Nanobody swaps against a Bacillales group-specific protein

The starting design is a 120-residue nanobody that sits across two helices of a Bacillales group-specific protein and the loop between them. All structures and binding effects described here are computed, and none has been measured.

Target: MQNEEMDNIKIQIQKVMDLVYEKKNQREHKFLDTLLDKLKELSETVNTNSNIDELRKDSKLKGALRAYFDTNLVESYDEPLVIELDKLEVMLQQKTN

Starting design: QVQLVESGGGMVQPGGSLRLSCAASGFTFRIHGMSWVRRAPGKGPEWVSVIDGLDGTASYADSVEGRFTISRDNAKNTLYLQMNSLKPEDTALYYCARNKSMNPTDLDYWGQGTQVTVSS

Numbering is sequential along each chain, with no antibody scheme. The binder's His32 (CDR1), Asn99 and Met102 (CDR3) gather around Tyr77 in the target's loop, and its Lys100 forms a backbone-to-backbone hydrogen bond with that tyrosine. Binder Leu54 (CDR2) rests against the target's helical Leu65, Arg66 and Phe69. Salt bridges join binder Arg30 to target Asp86 and binder Arg98 to target Asp78, which also lies near the binder's like-charged Asp108.

1. The R30E variant of the binder is predicted to lose affinity. The swap reverses the CDR1 charge that pairs with target Asp86, and no reliable bound pose emerges. Putting one carboxylate opposite another probably turns an attraction into a repulsion.

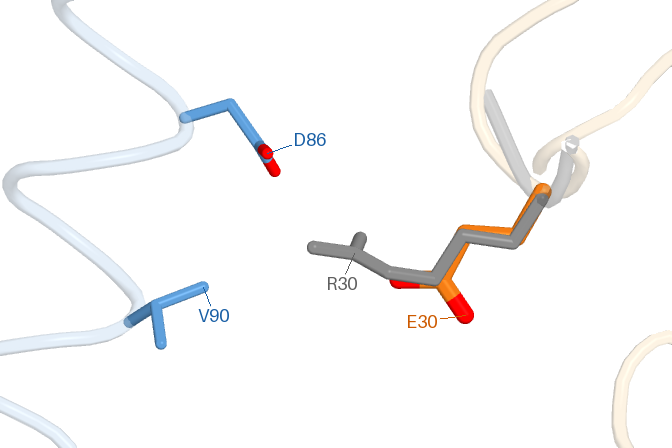
R30E laid onto the earlier design's pose, with the old side chain in gray, the new one in orange, and target Asp86 and Val90 in blue. These views use one predicted model apiece and draw its polar contacts as dashes; the description keeps to bonds found in a majority of the models.

2. For the I31L/G33P variant, we'd expect weaker binding than the starting design's. In CDR1, Ile31 only brushes the target around Phe69, Tyr77 and Asp86, while Gly33 grazes Tyr77. The variant cannot be placed with confidence. Proline may distort the loop by restricting its backbone, but its effect can't be separated from leucine's.

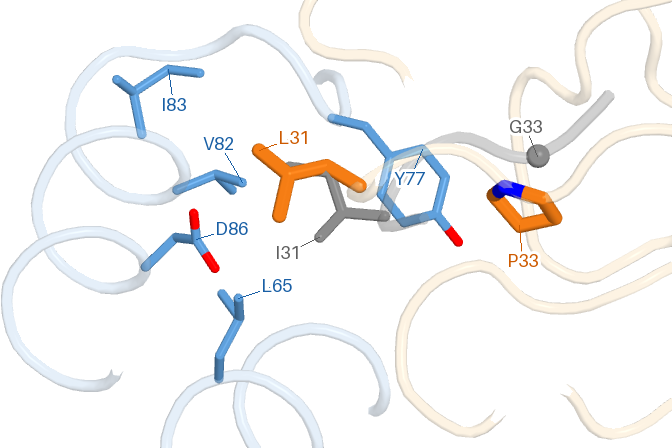
I31L/G33P with target Leu65, Tyr77, Val82, Ile83 and Asp86.

3. Bottom line on D55R: improved binding is predicted. In CDR2, Asp55 hardly reaches target Arg66, whereas Arg55 lies against it and forms a salt bridge with target Asp70. A long, positive side chain seems to suit this helix's acidic residue. Binder Ile31 also settles against target Asp86, and binder Met102 against target Phe69. The swap is carried forward.

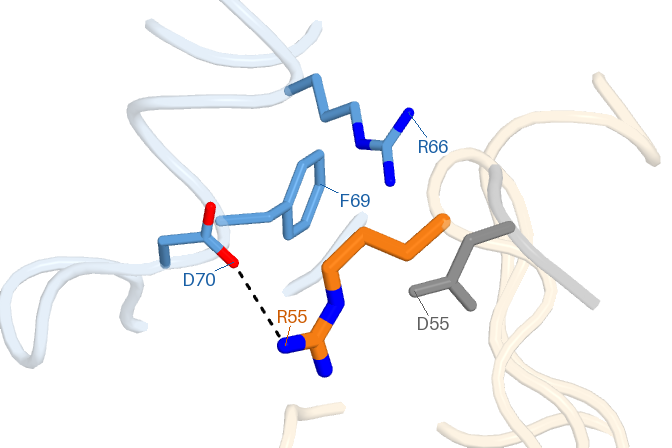
D55R with target Arg66, Phe69 and Asp70.

4. The H32F/G33A variant's modelled binding outperforms the best design so far. Binder Phe32 keeps histidine's contact with target Tyr77 and trades a hydrogen bond to Asp78 for packing against it. Binder Ala33 adds a methyl group against Tyr77. Elsewhere, binder Asp52 loses a hydrogen bond to that tyrosine, and binder Met102 leaves target Val74. A snugger nonpolar fit may outweigh those losses, though neither swap can be credited alone. Both are kept.

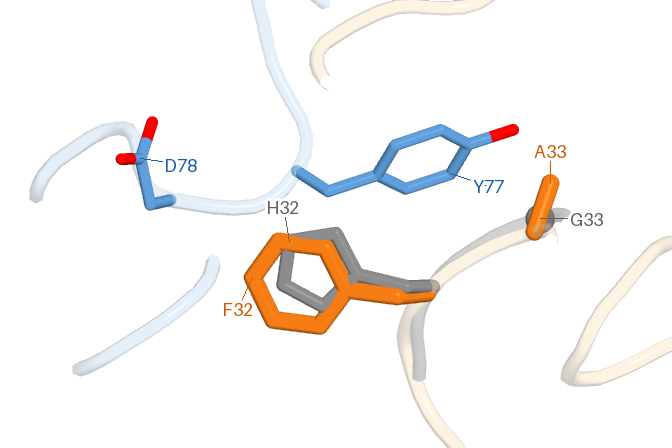
H32F/G33A with target Tyr77 and Asp78.

5. Versus the best design so far, L54K/S101F is predicted to bind far worse, and it has no dependable pose. Lysine brings a charge to where binder Leu54 covers the target's hydrophobic Leu65 and Phe69. Phenylalanine adds bulk where CDR3's Ser101 skims the target loop. Burying a charge is a plausible cost, but either swap could be responsible.

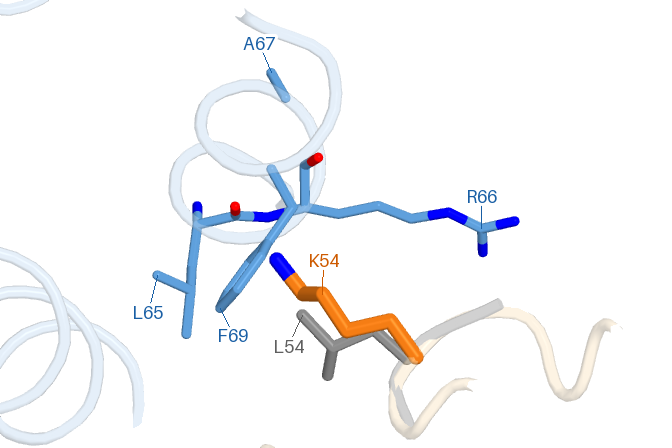
L54K laid onto the earlier design's pose, with target Leu65, Arg66, Ala67 and Phe69.

6. The S101W variant loses predicted affinity. Tryptophan makes much fuller contact than serine, lying against target Phe69, Val74, Ser76 and Tyr77. Binder Arg98 gains a salt bridge to target Asp78, and binder Lys100 meets target Ser76. However, binder Ile31 loses its hold on target Phe69, Tyr77 and Asp86, so the large ring may gain its contacts at CDR1's expense.

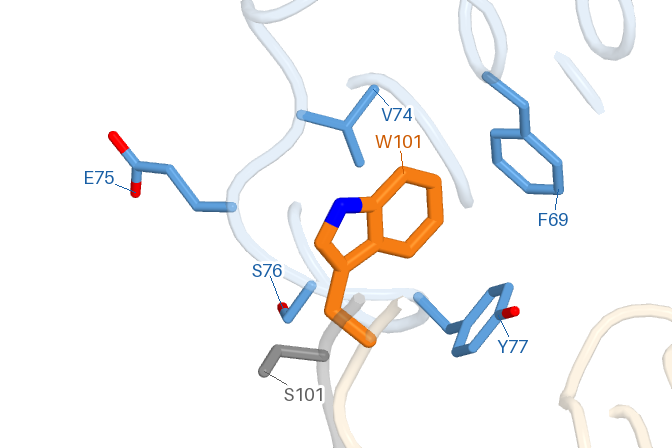
S101W with target Phe69 and Val74 through Tyr77.

7. For the F32N variant, we'd expect binding to be weaker than that of the best design so far. Binder Asn32 still meets target Tyr77 but lacks phenylalanine's contact with Asp78. This single swap suggests that a broad aromatic face covers the target loop better than a small polar amide.

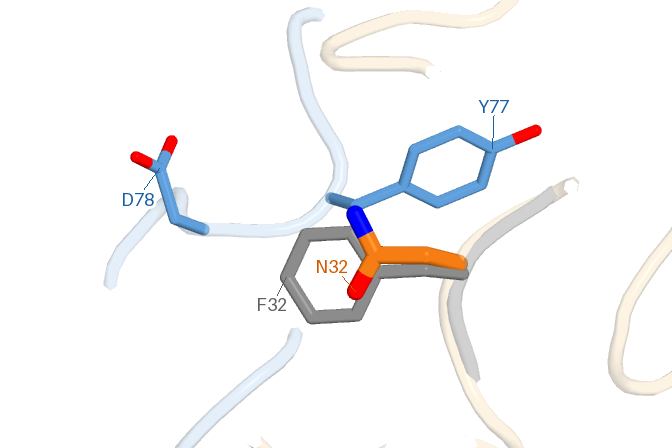
F32N with target Tyr77 and Asp78.

8. Bottom line on S101K: poorer predicted binding. Lysine leans on target Ser76, which serine only grazes, and binder Lys100 gains packing and a salt bridge with target Asp78. These contacts look favorable and don't explain the result.

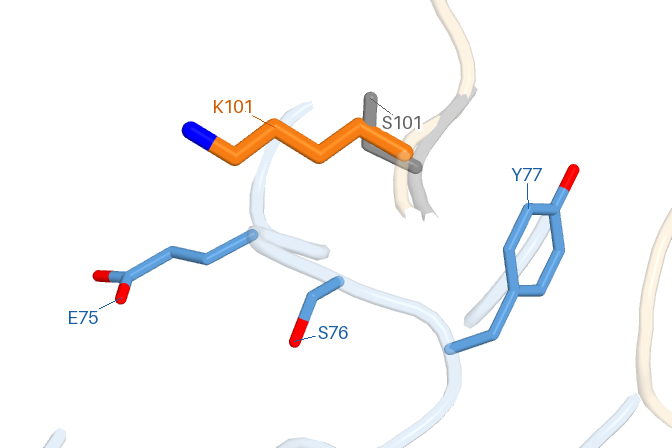
S101K with target Glu75, Ser76 and Tyr77.

9. In computed binding, the F32H/M102I variant underperforms the best design so far by a wide margin. Binder His32 retains contact with target Tyr77 but gives up Asp78, and the shorter, branched Ile102 scarcely reaches the tyrosine that methionine rests against. Loosening CDR1 and CDR3 together probably accounts for the drop, in unknown shares.

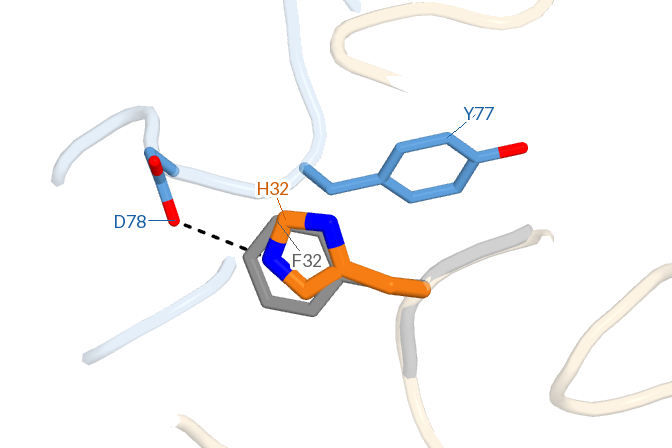
F32H with target Tyr77 and Asp78.

10. Versus the best design so far, A33I/L54F is expected to bind much worse. Binder Ala33 already fits against target Tyr77, as binder Leu54 does against target Leu65 and Phe69. Both replacements are hydrophobic but larger, and no convincing pose is found. Crowding at one or both sites is a reasonable guess.

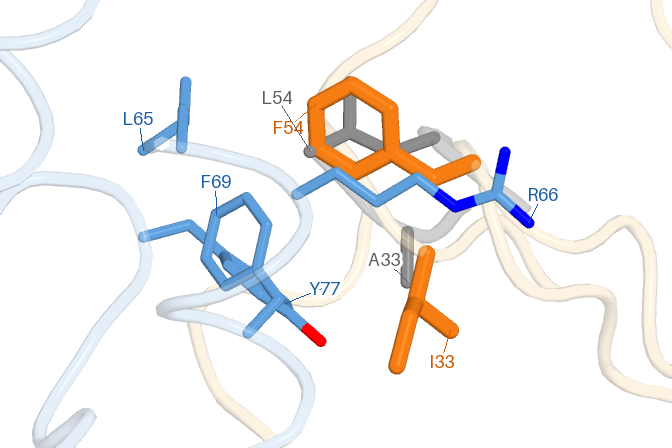
A33I/L54F with target Leu65, Arg66, Phe69 and Tyr77.

11. The S101N variant is predicted to keep about the same affinity. Like serine, asparagine only skims target Glu75, Ser76 and Tyr77, so one small polar side chain apparently stands in for another. The binder keeps Ser101.

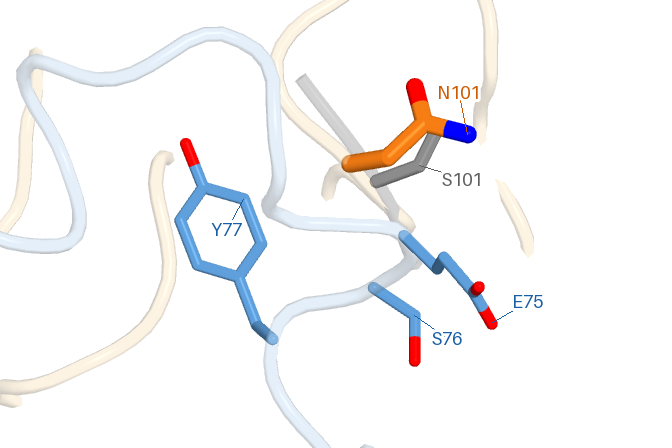
S101N with target Glu75, Ser76 and Tyr77.

12. For the A33E/S101D variant, we'd expect far weaker binding than that of the best design so far. Glutamate replaces the methyl group against target Tyr77, and aspartate goes in near target Glu75. The variant has no trustworthy pose. Two new acids facing an already acidic loop could be repelled, and glutamate may also be too large.

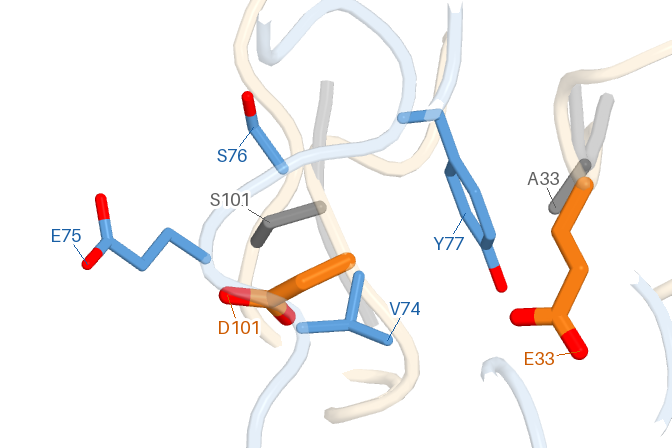
A33E/S101D with target Val74 through Tyr77.

13. Bottom line on R30S: much poorer binding is predicted. The salt bridge to target Asp86 disappears, and serine finds no lasting contact in its place. Since even a neutral replacement is costly, the arginine's charge pairing itself appears to matter, beyond any repulsion in R30E.

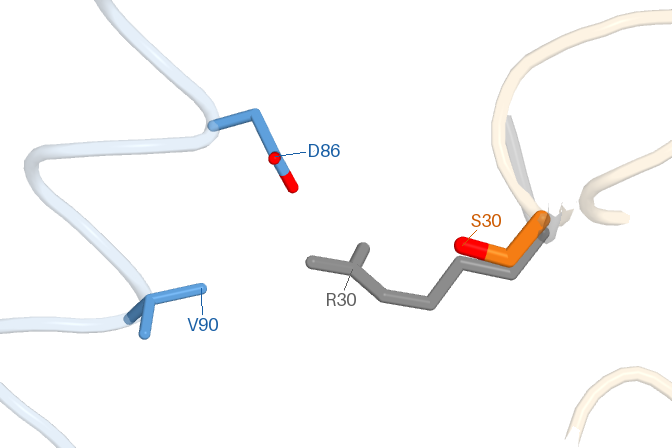
R30S with target Asp86 and Val90.

14. The R55S/S101G variant's modelled binding falls short of the best design so far. Binder Ser55 removes a like-charge pairing with target Arg66, but forfeits both the packing there and the salt bridge to Asp70. Binder Gly101, like serine, makes only glancing contact. The lost bridge fits the lesson of D55R, although glycine's flexibility could contribute.

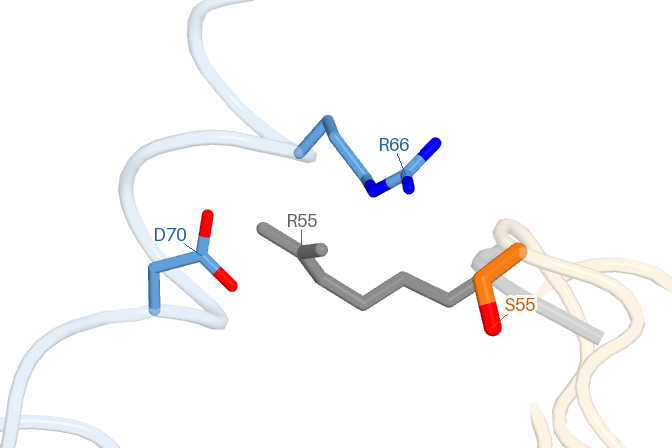
R55S with target Arg66 and Asp70.

15. Versus the best design so far, M102P/N103R is predicted to bind better. Where binder Met102 rests on target Tyr77 alone, Pro102 also meets Phe69 and Val74. Binder Asn103 has no stable partner, while Arg103 hydrogen-bonds to the backbone of target Val74 and Glu75. Binder Lys100 gains contact with target Ser76 too. Proline may steady CDR3 while arginine reaches backbone carbonyls, and the swaps are carried forward together.

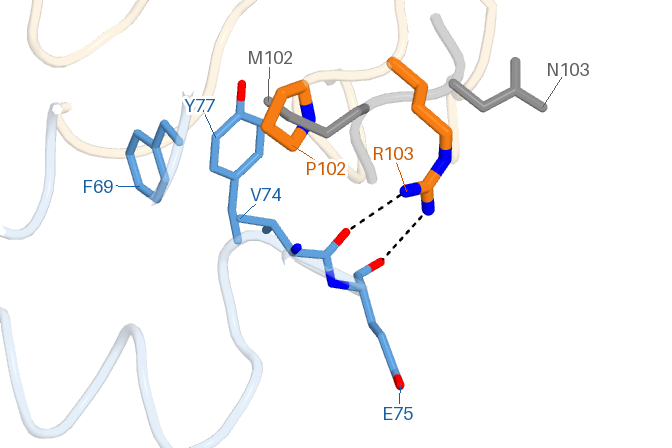
M102P/N103R with target Phe69, Val74, Glu75 and Tyr77.

16. The I31M/R98D variant loses a great deal of predicted affinity, and its placement is uncertain. Binder Ile31 sits against target Phe69, Tyr77 and Asp86, where a longer, more flexible methionine may fit poorly. Binder Arg98 by now only brushes target Asp78, but an aspartate there could repel it. Either swap might do the damage.

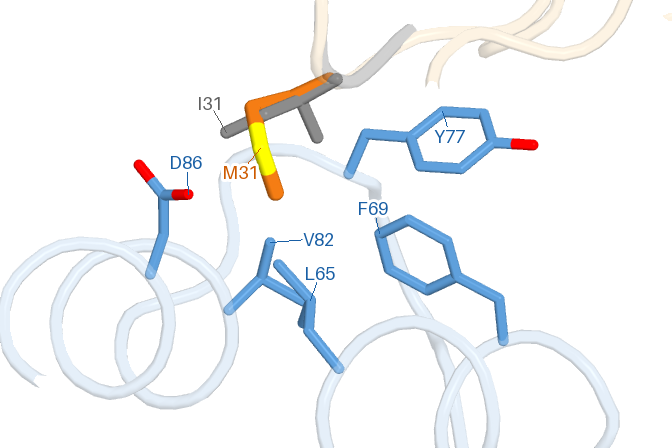
I31M laid onto the earlier design's pose, with target Leu65, Phe69, Tyr77, Val82 and Asp86.

17. For S101N, now beside Pro102 and Arg103, we'd expect binding on par with the best design so far. Asparagine turns serine's light touch into a hydrogen bond to the backbone of target Glu75, but binder Arg103 loses its own bond to that residue. The trade seems to cancel out, and Ser101 stays.

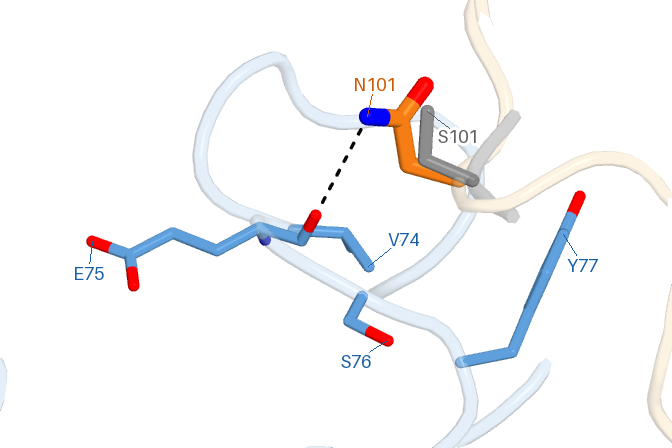
S101N with target Val74 through Tyr77.

18. Bottom line on N99F/R103S: poorer binding is expected. Binder Phe99 grazes target Tyr77 just as asparagine does, while Ser103 drops arginine's hydrogen bonds to the target backbone. Binder Ala33 gains a backbone hydrogen bond to Tyr77, but binder Ile31 comes away from target Phe69, Tyr77 and Asp86. The losses plausibly dominate, though neither swap is tested alone.

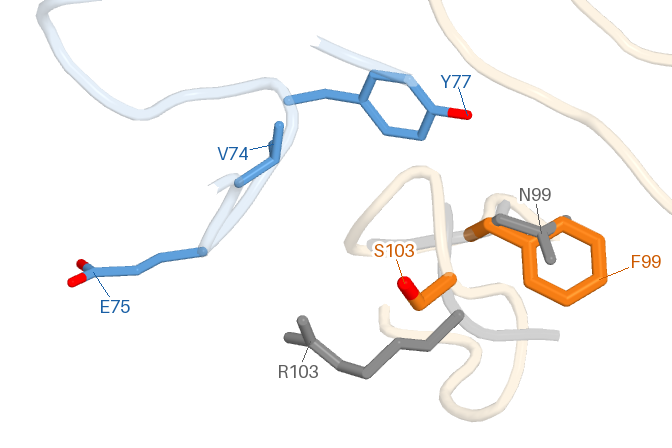
N99F/R103S with target Val74, Glu75 and Tyr77.

The best design overall is variant 15, which carries H32F/G33A/D55R/M102P/N103R. It is predicted to bind far better than the start, with moderate confidence in its modelled interface.

Final design: QVQLVESGGGMVQPGGSLRLSCAASGFTFRIFAMSWVRRAPGKGPEWVSVIDGLRGTASYADSVEGRFTISRDNAKNTLYLQMNSLKPEDTALYYCARNKSPRPTDLDYWGQGTQVTVSS

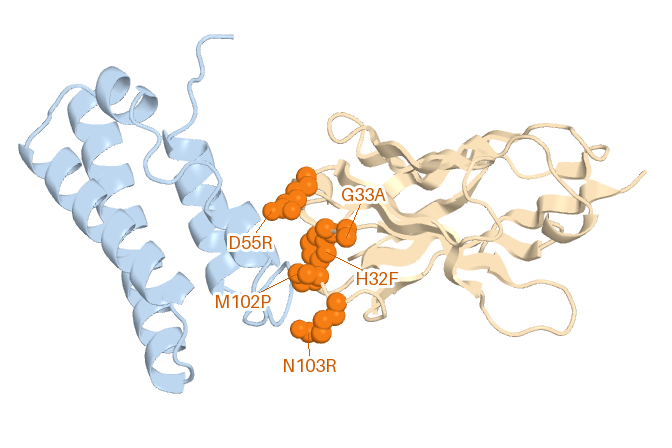
The final complex, with the target in pale blue, the binder in pale orange, and side chains that differ from the start as orange spheres.

So what does this target want? The predictions favor a close nonpolar fit around its Tyr77, supplied by the binder's branched Ile31, aromatic Phe32, small Ala33 and compact Pro102, plus a backbone hydrogen bond from Lys100. They also favor a medium-sized hydrophobic residue, leucine, at binder position 54 against target Leu65 and Phe69. Around that core, they favor binder arginines with specific partners: Arg30 for target Asp86, Arg55 for target Asp70, and Arg103 for the backbone of target Val74 and Glu75. Binder position 101 does best small and polar, as serine or asparagine.

The predictions disfavor giving up Arg30, replacing Phe32 with a small polar residue, or putting tryptophan or lysine at binder position 101, even when that adds contacts. Paired swaps argue more tentatively against new acids facing the target's loop, extra bulk at binder positions 33 and 54, and a charge on its Leu65 and Phe69 patch.